# Side-chain swaps in a minibinder against a cupin domain-containing protein

Target, a cupin domain-containing protein from the Terrabacteria group: MSIHLDDMPVEIDQGDLQTRYLELGGMSIRYVRVPAGADMAPLLKGLPDDRCPSPHWGIVLTGALNVVHGDGSTETATAGSVYYWPPGHTATTEEPAEFIEVGPVEEMRQFYQHVRAMFSTHEEYEERS

Starting binder, 69 residues: SYYFYESDDERERTKILMIVFFGGASEKSFKKSEKKIKKVKNPKNRKFGERALEIQKKYYKEKLAKKKQ

Predicted structure:
């Protein structure tokens, strides 16, 4: 089974930012188009140990992703790169970029569950307790 | 469907996070995000977005301060 990128279900479509998302074969598959200056570090540094619980595989379609790993090492994934990033990384863009991100559905769902919890208000937390 | 693993509120909050953190880290992008968050009808999800944007703005200001040193 295959699906063309343009046929992937749109998740967000807001000018310079577009995401498309589907789940195939137990894998979360997301197309991402981001403007220049996207910075995911605050999203990741709020997690326990500044780590995403899911490994990420993907391919850069256009532009480049600048990555800082948990040990302080850096890399730049340019267009055409197939990448694997273990948990604990951050990514930024200097130019607009497009990429496809792939990860296991259950671990990706847990990742976003943790991230949403970090940005929940105290009032919501107190109501649970 | 392709979104069926999340509730409607969880889906909206995940989209808010993507808008805030994937939409760029500049004063221009923060104004765009603020306008989007103000249109969120659910007051708990709107507050969630406001807090996320506040954290992103704080991080960006700290990053700029370090770059100037």
């Amino acid at each position: 089974m295959s699906i063309h990128l343009d046929d992937m279900p749109v998740e967000i479509d807001q000018g310079d930012l577009q995401t498309r998302y589907l789940e195939l074969g137990g894998m979360s598959i997301r197309y991402v188009r981001v403007p220049a200056g996207a910075d995911m570090a605050p999203l990741l540094k709020g997690l326990p140990d500044d780590r995403c619980p899911s490994p990420h595989w993907g391919i850069v379609l256009t532009g480049a992703l600048n990555v800082v790993h948990g040990d302080g090492s850096t890399e730049t994934a340019t267009a055409g790169s197939v990448y694997y990033w273990p948990p604990g990384h951050t990514a930024t863009t200097e130019e607009p970029a497009e990429f496809i991100e792939v990860g296991p559905v259950e671990e990706m769902r847990q990742f976003y569950q943790h991230v949403r919890a970090m940005f929940s208000t105290h009032e919501e937390y107190e109501e649970r307790s | 469907s392709y979104y069926f693993y999340e509730s409607d509120d969880e889906r909206e909050r995940t989209k808010i996070l993507m808008i805030v953190f994937f939409g760029g880290a500049s004063e221009k992008s923060f104004k765009k995000s603020e306008k989007k968050i103000k249109k969120v009808k659910n007051p708990k999800n709107r507050k969630f977005g406001e807090r996320a944007l506040e954290i992103q703005k704080k991080y960006y200001k700290e990053k700029l301060a370090k770059k100037k040193q």

The site combines nonpolar target residues, including Ile12, Met40, Pro42, Leu43 and Phe119, with charged ones such as Asp39, Arg116 and Glu124. The binder meets it mainly through helices 1 and 3 and an N-terminal loop. All structures and binding effects here come from computation, not measurement. Each variant is built on, and compared with, the working design, meaning the best so far.

## K15Y and A25F

The K15Y/A25F variant's predicted affinity is lower than that of the starting design. In helix 1, binder Lys15 lies against target Glu11 and Ile12, whereas tyrosine keeps only Ile12. Binder Phe25, in a loop, rests on target Gly37, which alanine only grazed. Removing a positive charge beside a glutamate may be the cost, although the swaps are not separated. Neither is kept.

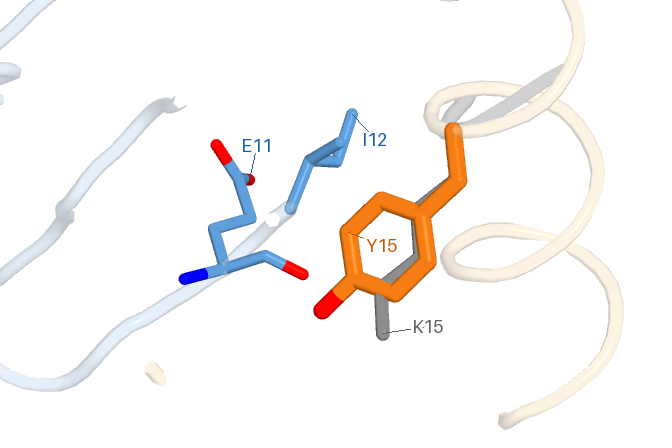
K15Y beside target Glu11 and Ile12, with the old side chain gray, the new one orange and target residues blue. Only one of the repeated predictions is pictured each time, with dashes for its possible hydrogen bonds; the text follows the consensus of the predictions, so the two can differ.

## F21V

Variant F21V behaves as a weaker binder in the model. Binder Phe21 reaches from helix 1 to target Pro42, Leu43 and Phe119; with valine, the binder cannot be placed reliably. A short, branched side chain probably cannot fill this nonpolar patch as the ring does. Phenylalanine stays.

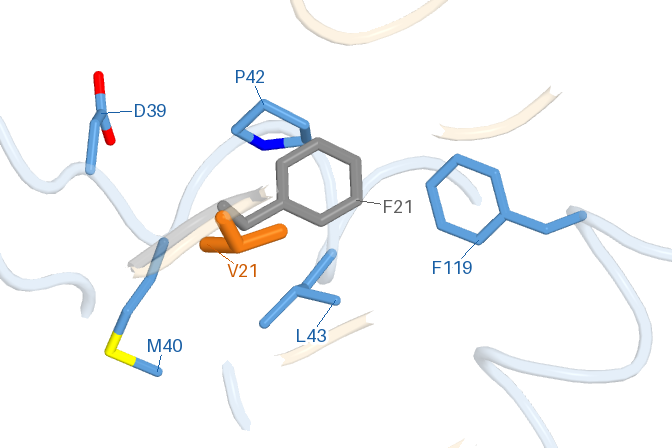
F21V with target Asp39, Met40, Pro42, Leu43 and Phe119.

## F22L and K36Y

Introducing F22L and K36Y increases the binder's predicted affinity. At position 22 in helix 1, leucine keeps the phenylalanine's contact with target Met40 but gives up target Leu17, which binder Ile19 now meets. In helix 2, binder Tyr36 only brushes target Gln14, where lysine made firmer contact. These changes do not readily explain the gain. Both swaps enter the working design.

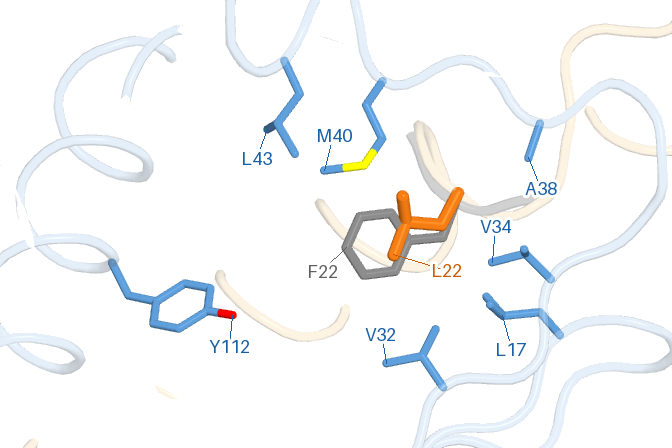
F22L among target residues including Leu17, Val34 and Met40.

## M18Q and I19T

Against the target, the M18Q/I19T form is predicted to perform worse than the working design. In helix 1, binder Met18 fits against target Ile12, Arg30 and Tyr112; glutamine loses the arginine and hydrogen-bonds to the tyrosine. Binder Thr19 largely withdraws from the isoleucine's partners, target Ile12, Gln14 and Leu17. The new hydrogen bond apparently cannot repay the lost packing, and the pair is dropped.

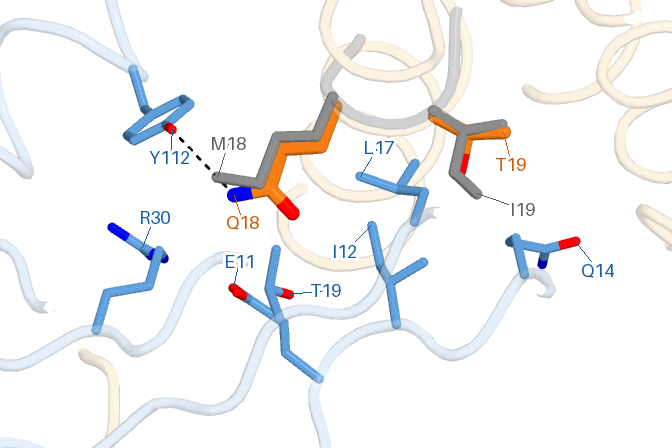
M18Q and I19T near target Ile12, Gln14, Leu17, Arg30 and Tyr112.

## I19T and I55Y

For I19T with I55Y, the computed change in binding is an increase. Binder Thr19 again makes only glancing contact. In helix 3, binder Ile55 touched just target Phe119, while tyrosine also reaches target Met118 and Pro42 and hydrogen-bonds to the proline's backbone. This long, hydroxyl-tipped side chain is the likelier source of the gain, though it is not tested alone. Both swaps are carried forward.

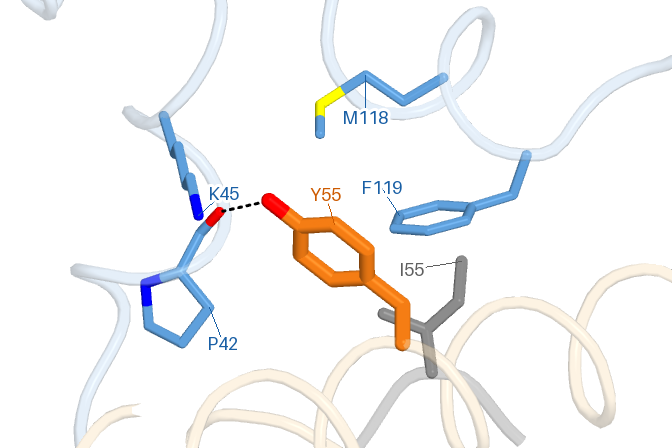
I55Y with target Pro42, Lys45, Met118 and Phe119.

## Y59D and Y60Q

For the Y59D/Y60Q variant, modelled binding stays about the same. In helix 3, binder Asp59 retains contact with target Pro42 and forms a salt bridge to target Lys45, but approaches the like charge of target Asp39. Binder Gln60 loses the tyrosine's hydrogen bond to that aspartate, along with its packing. Gains and losses may cancel, and the working design keeps both tyrosines.

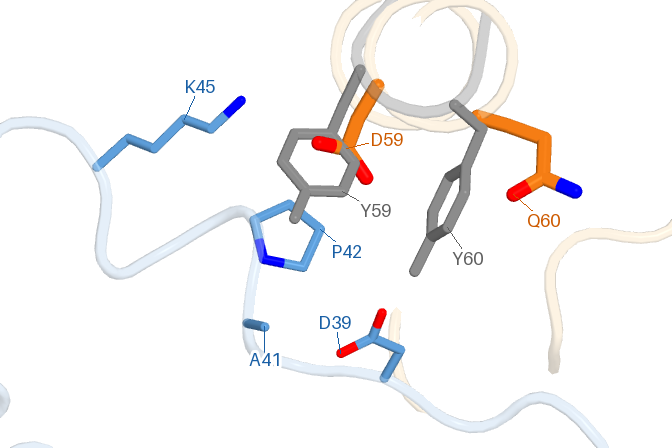
Y59D and Y60Q near target Asp39, Ala41, Pro42 and Lys45.

## F21A and A52G

The F21A/A52G variant's computed affinity is far lower than the working design's. Binder Ala21 still touches target Leu43 but loses target Pro42, Phe119 and a backbone hydrogen bond with Asp39. In helix 3, binder Gly52 lacks the methyl group that rested on target Phe119. Together the swaps probably hollow out this patch, and glycine may also loosen the helix. Both are discarded.

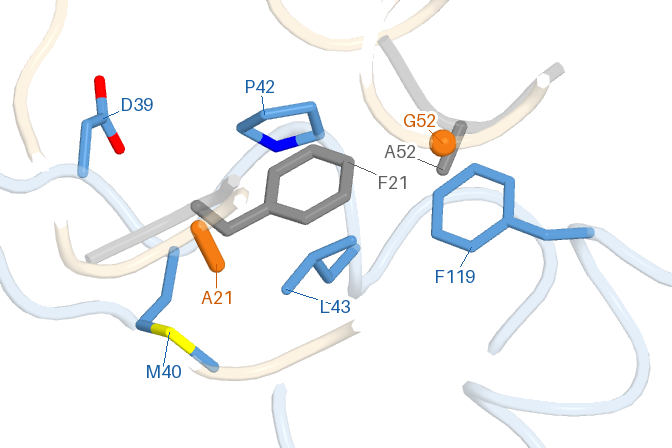
F21A and A52G with target Asp39, Pro42, Leu43 and Phe119.

## F48L and E62D

Variant F48L/E62D is predicted to be a poorer binder. In helix 3, binder Phe48 spans target Arg116 and Phe119, whereas leucine reaches only the latter. Binder position 62 makes no lasting contact with either acidic side chain. An aromatic face can lie well against arginine, so losing the ring is the more plausible cause. The working design is unchanged.

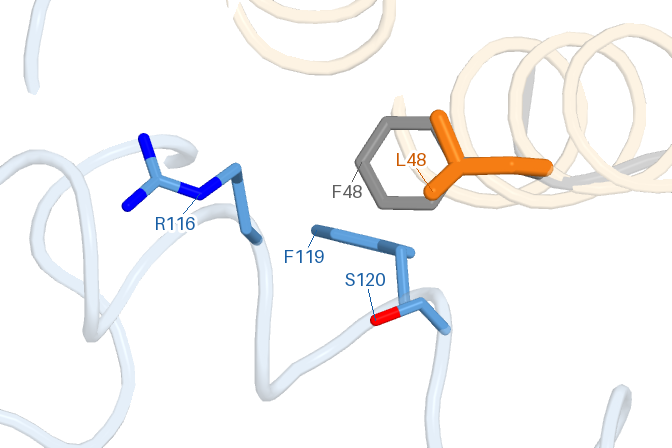
F48L beside target Arg116, Phe119 and Ser120.

## R51A and Y55L

Introducing R51A and Y55L into helix 3 decreases the expected affinity. Binder Arg51 forms a salt bridge with target Glu124 and a hydrogen bond to the backbone of target Phe119; alanine can make neither. Binder Leu55 loses target Met118 and the hydrogen bond to target Pro42. Both new residues still touch target Phe119, suggesting that nonpolar contact alone cannot replace reach and polar bonds. Neither is adopted.

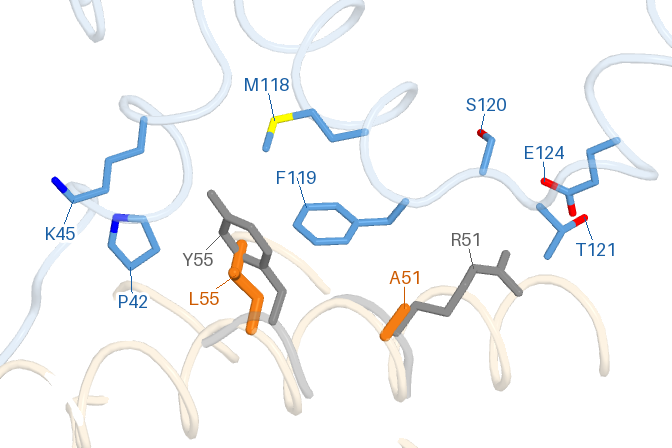
Y55L and R51A near target Pro42, Met118, Phe119 and Glu124.

## R13G and G24I

The R13G/G24I form performs far worse than the working design in the prediction. In helix 1, glycine gives up binder Arg13's salt bridge to target Glu124, its hydrogen bond to target Ser120 and most of its contact with target Arg116. Binder Ile24 presses on target Pro35, where the loop glycine only skimmed the surface, and the binder shifts position. Lost polar bonds and a crowded loop could both contribute, and the pair is set aside.

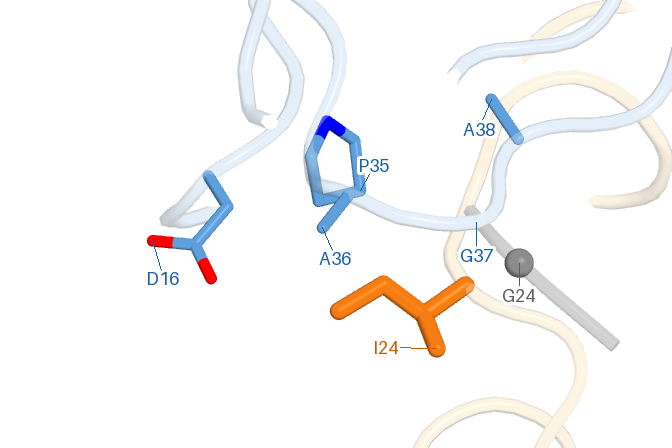
G24I with target Asp16, Pro35, Ala36, Gly37 and Ala38.

## L17V

For L17V, the predicted change in binding is an increase. Binder Leu17, in helix 1, contacts target Val115, Arg116 and Phe119. Valine exchanges the arginine for target Leu43, giving it wholly nonpolar partners, and binder Lys15 gains a hydrogen bond to the backbone of target Glu11. The gain belongs to this single swap, perhaps because a compact side chain lets the helix settle more snugly. It joins the working design.

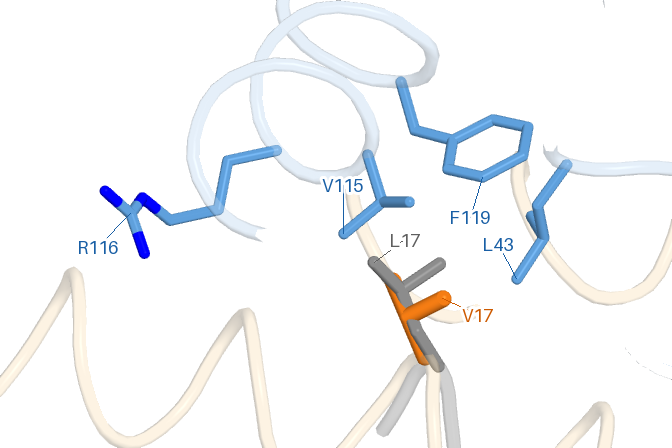
L17V among target Leu43, Val115, Arg116 and Phe119.

## G24I and A52M

For the G24I/A52M variant, predicted binding deteriorates sharply. Binder Ile24 scarcely reaches target Gly37. Binder Met52 adds target Leu43 to the alanine's contact with target Phe119, but binder Val17 loses that phenylalanine. Methionine may crowd the patch, or the loop may need glycine's backbone freedom, which would fit both G24I results. Neither swap is retained.

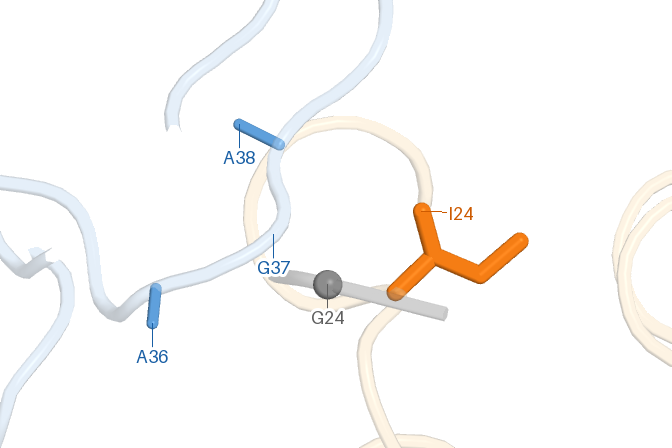
G24I beside target Ala36, Gly37 and Ala38.

## T19M and A52G

The T19M/A52G variant's modelled affinity is far below the working design's. Beforehand, binder Thr19 rests on target Gln14 and Leu17, and binder Ala52 on target Phe119. The variant has no dependable bound structure, so new contacts cannot explain the result. A52G has now appeared in two large losses, which casts suspicion on glycine without isolating it. The working design stands.

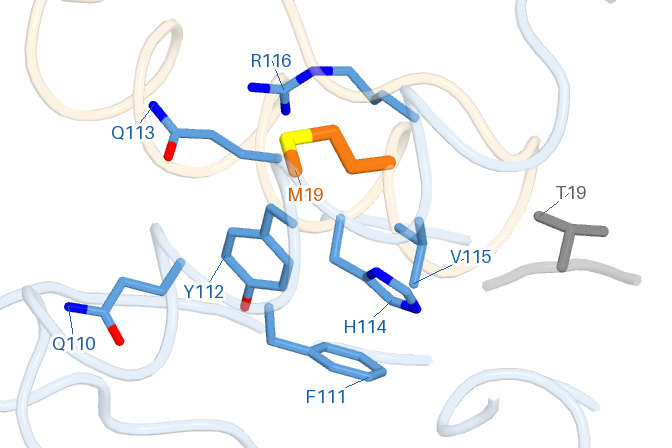
T19M, with the variant laid onto the earlier design's pose and target residues Gln110 through Arg116 drawn.

## Y36E and K44D

Variant Y36E/K44D behaves in the model as roughly equivalent to the working design. In helix 2, binder Glu36 lies against target Gln14, as tyrosine does in the working design. In helix 3, binder Asp44 places a negative charge near target Glu124, which lysine hardly touched. The possible repulsion brings no evident net penalty, so these positions seem tolerant. The swaps are not carried forward.

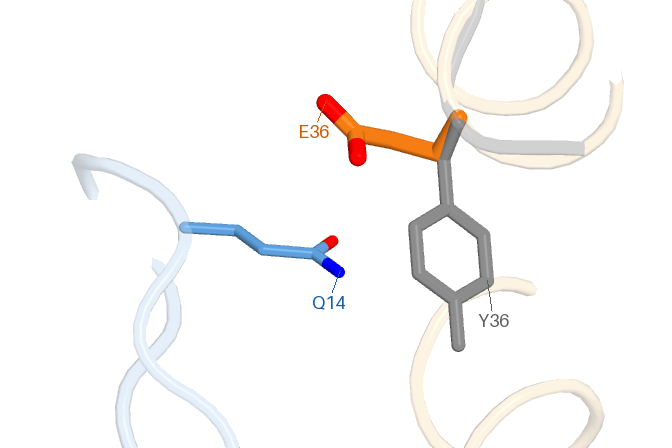
Y36E next to target Gln14.

## L22F and A52V

Introducing L22F and A52V leaves predicted affinity essentially unchanged. Binder Phe22 keeps the leucine's partners, target Leu17, Val34 and Met40, and adds target Thr19 and Val32. Binder Val52 still meets target Phe119, but binder Phe21 and Arg51 lose their packing against that ring. Extra contact in one place may be offset in another. The working design keeps leucine and alanine.

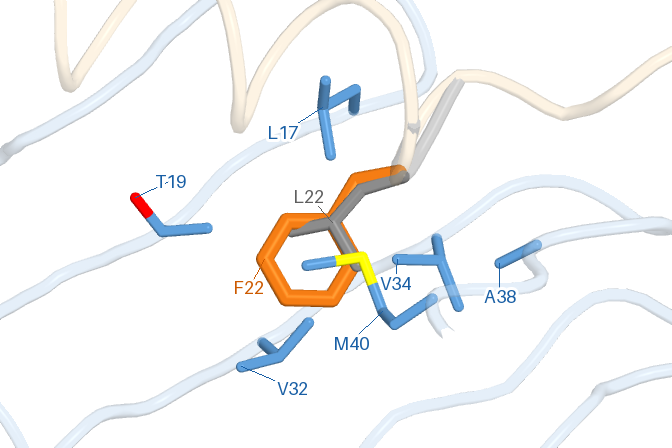
L22F among target Leu17, Thr19, Val32, Val34 and Met40.

## F21V and F48Y

Against the target, the F21V/F48Y form is expected to perform worse than the working design. Binder Val21 retains target Pro42 and Leu43 but loses target Phe119 and the backbone bond with Asp39. Binder Tyr48 preserves the ring's packing and adds hydrogen bonds to the backbone of target Val115 and Arg116. Since F21V alone was also unfavorable, it probably outweighs any benefit from the hydroxyl. Both phenylalanines stay.

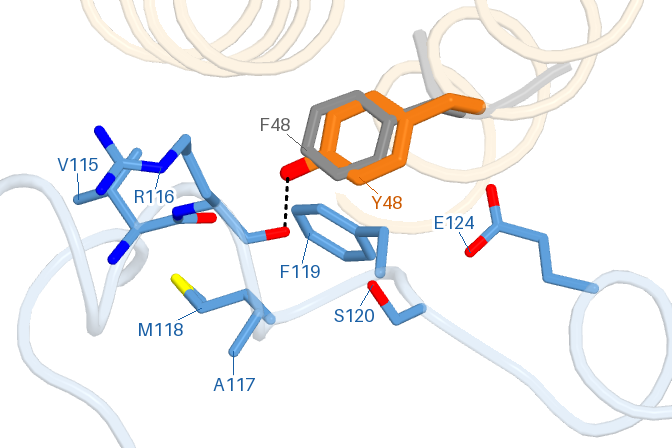
F48Y near target Val115, Arg116 and Phe119.

## F4L and A25N

For F4L with A25N, the computed change in binding is an increase. In the N-terminal loop, binder Phe4 only grazed target Arg109, whereas leucine nestles against target Tyr21, Met108 and Tyr112. The backbones of binder Tyr3 and Leu4 now hydrogen-bond to target Glu23. Binder Asn25 makes firmer contact with target Gly37 than alanine did. Leucine may help the N-terminal loop seat itself, although its share is not isolated. Both swaps are kept.

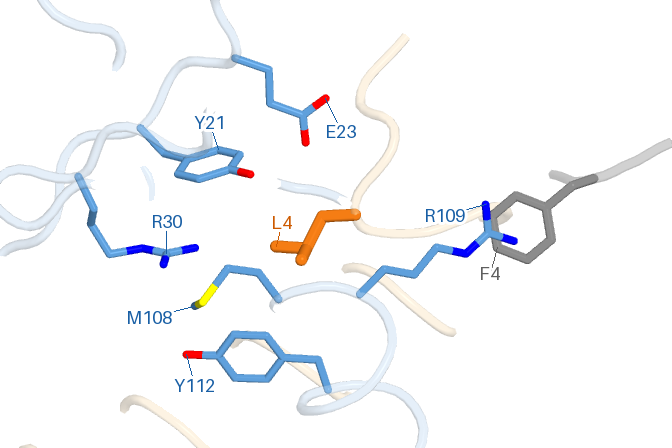
F4L, with the old binder laid onto the new pose, near target Tyr21, Glu23, Met108, Arg109 and Tyr112.

## The final design and what the target favors

The best design carries F4L, L17V, I19T, F22L, A25N, K36Y and I55Y, and is predicted to bind far better than the start.

Final binder: SYYLYESDDERERTKIVMTVFLGGNSEKSFKKSEKYIKKVKNPKNRKFGERALEYQKKYYKEKLAKKKQ

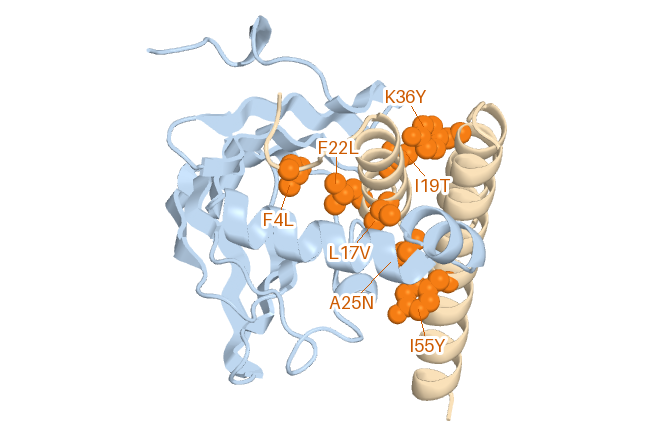
The final complex, with the target pale blue, the binder pale orange and side chains that differ from the start as orange spheres.

The predictions favor a binder that surrounds target Phe119 and the nearby Pro42 and Leu43 with side chains of well-matched size. On the binder, this means aromatic rings at 21 and 48, compact valine at 17, a small nonpolar residue at 52, and tyrosine at 55 to combine packing with a hydrogen bond. The evidence is cleanest at 17 and 21, where swaps are tested alone.

Around this core, the favored design places binder Leu4 and Met18 against target Tyr112, and binder Leu22 against target Met40, while binder Arg13 and Arg51 supply polar bonds. Binder positions 22, 36, 44, 59 and 60 appear more forgiving. The predictions argue against shrinking binder Phe21 and, on the evidence of paired swaps, against glycine or methionine at 52, isoleucine at 24, tyrosine at 15, glutamine at 18, leucine at 48 or 55, and removing either of those arginines.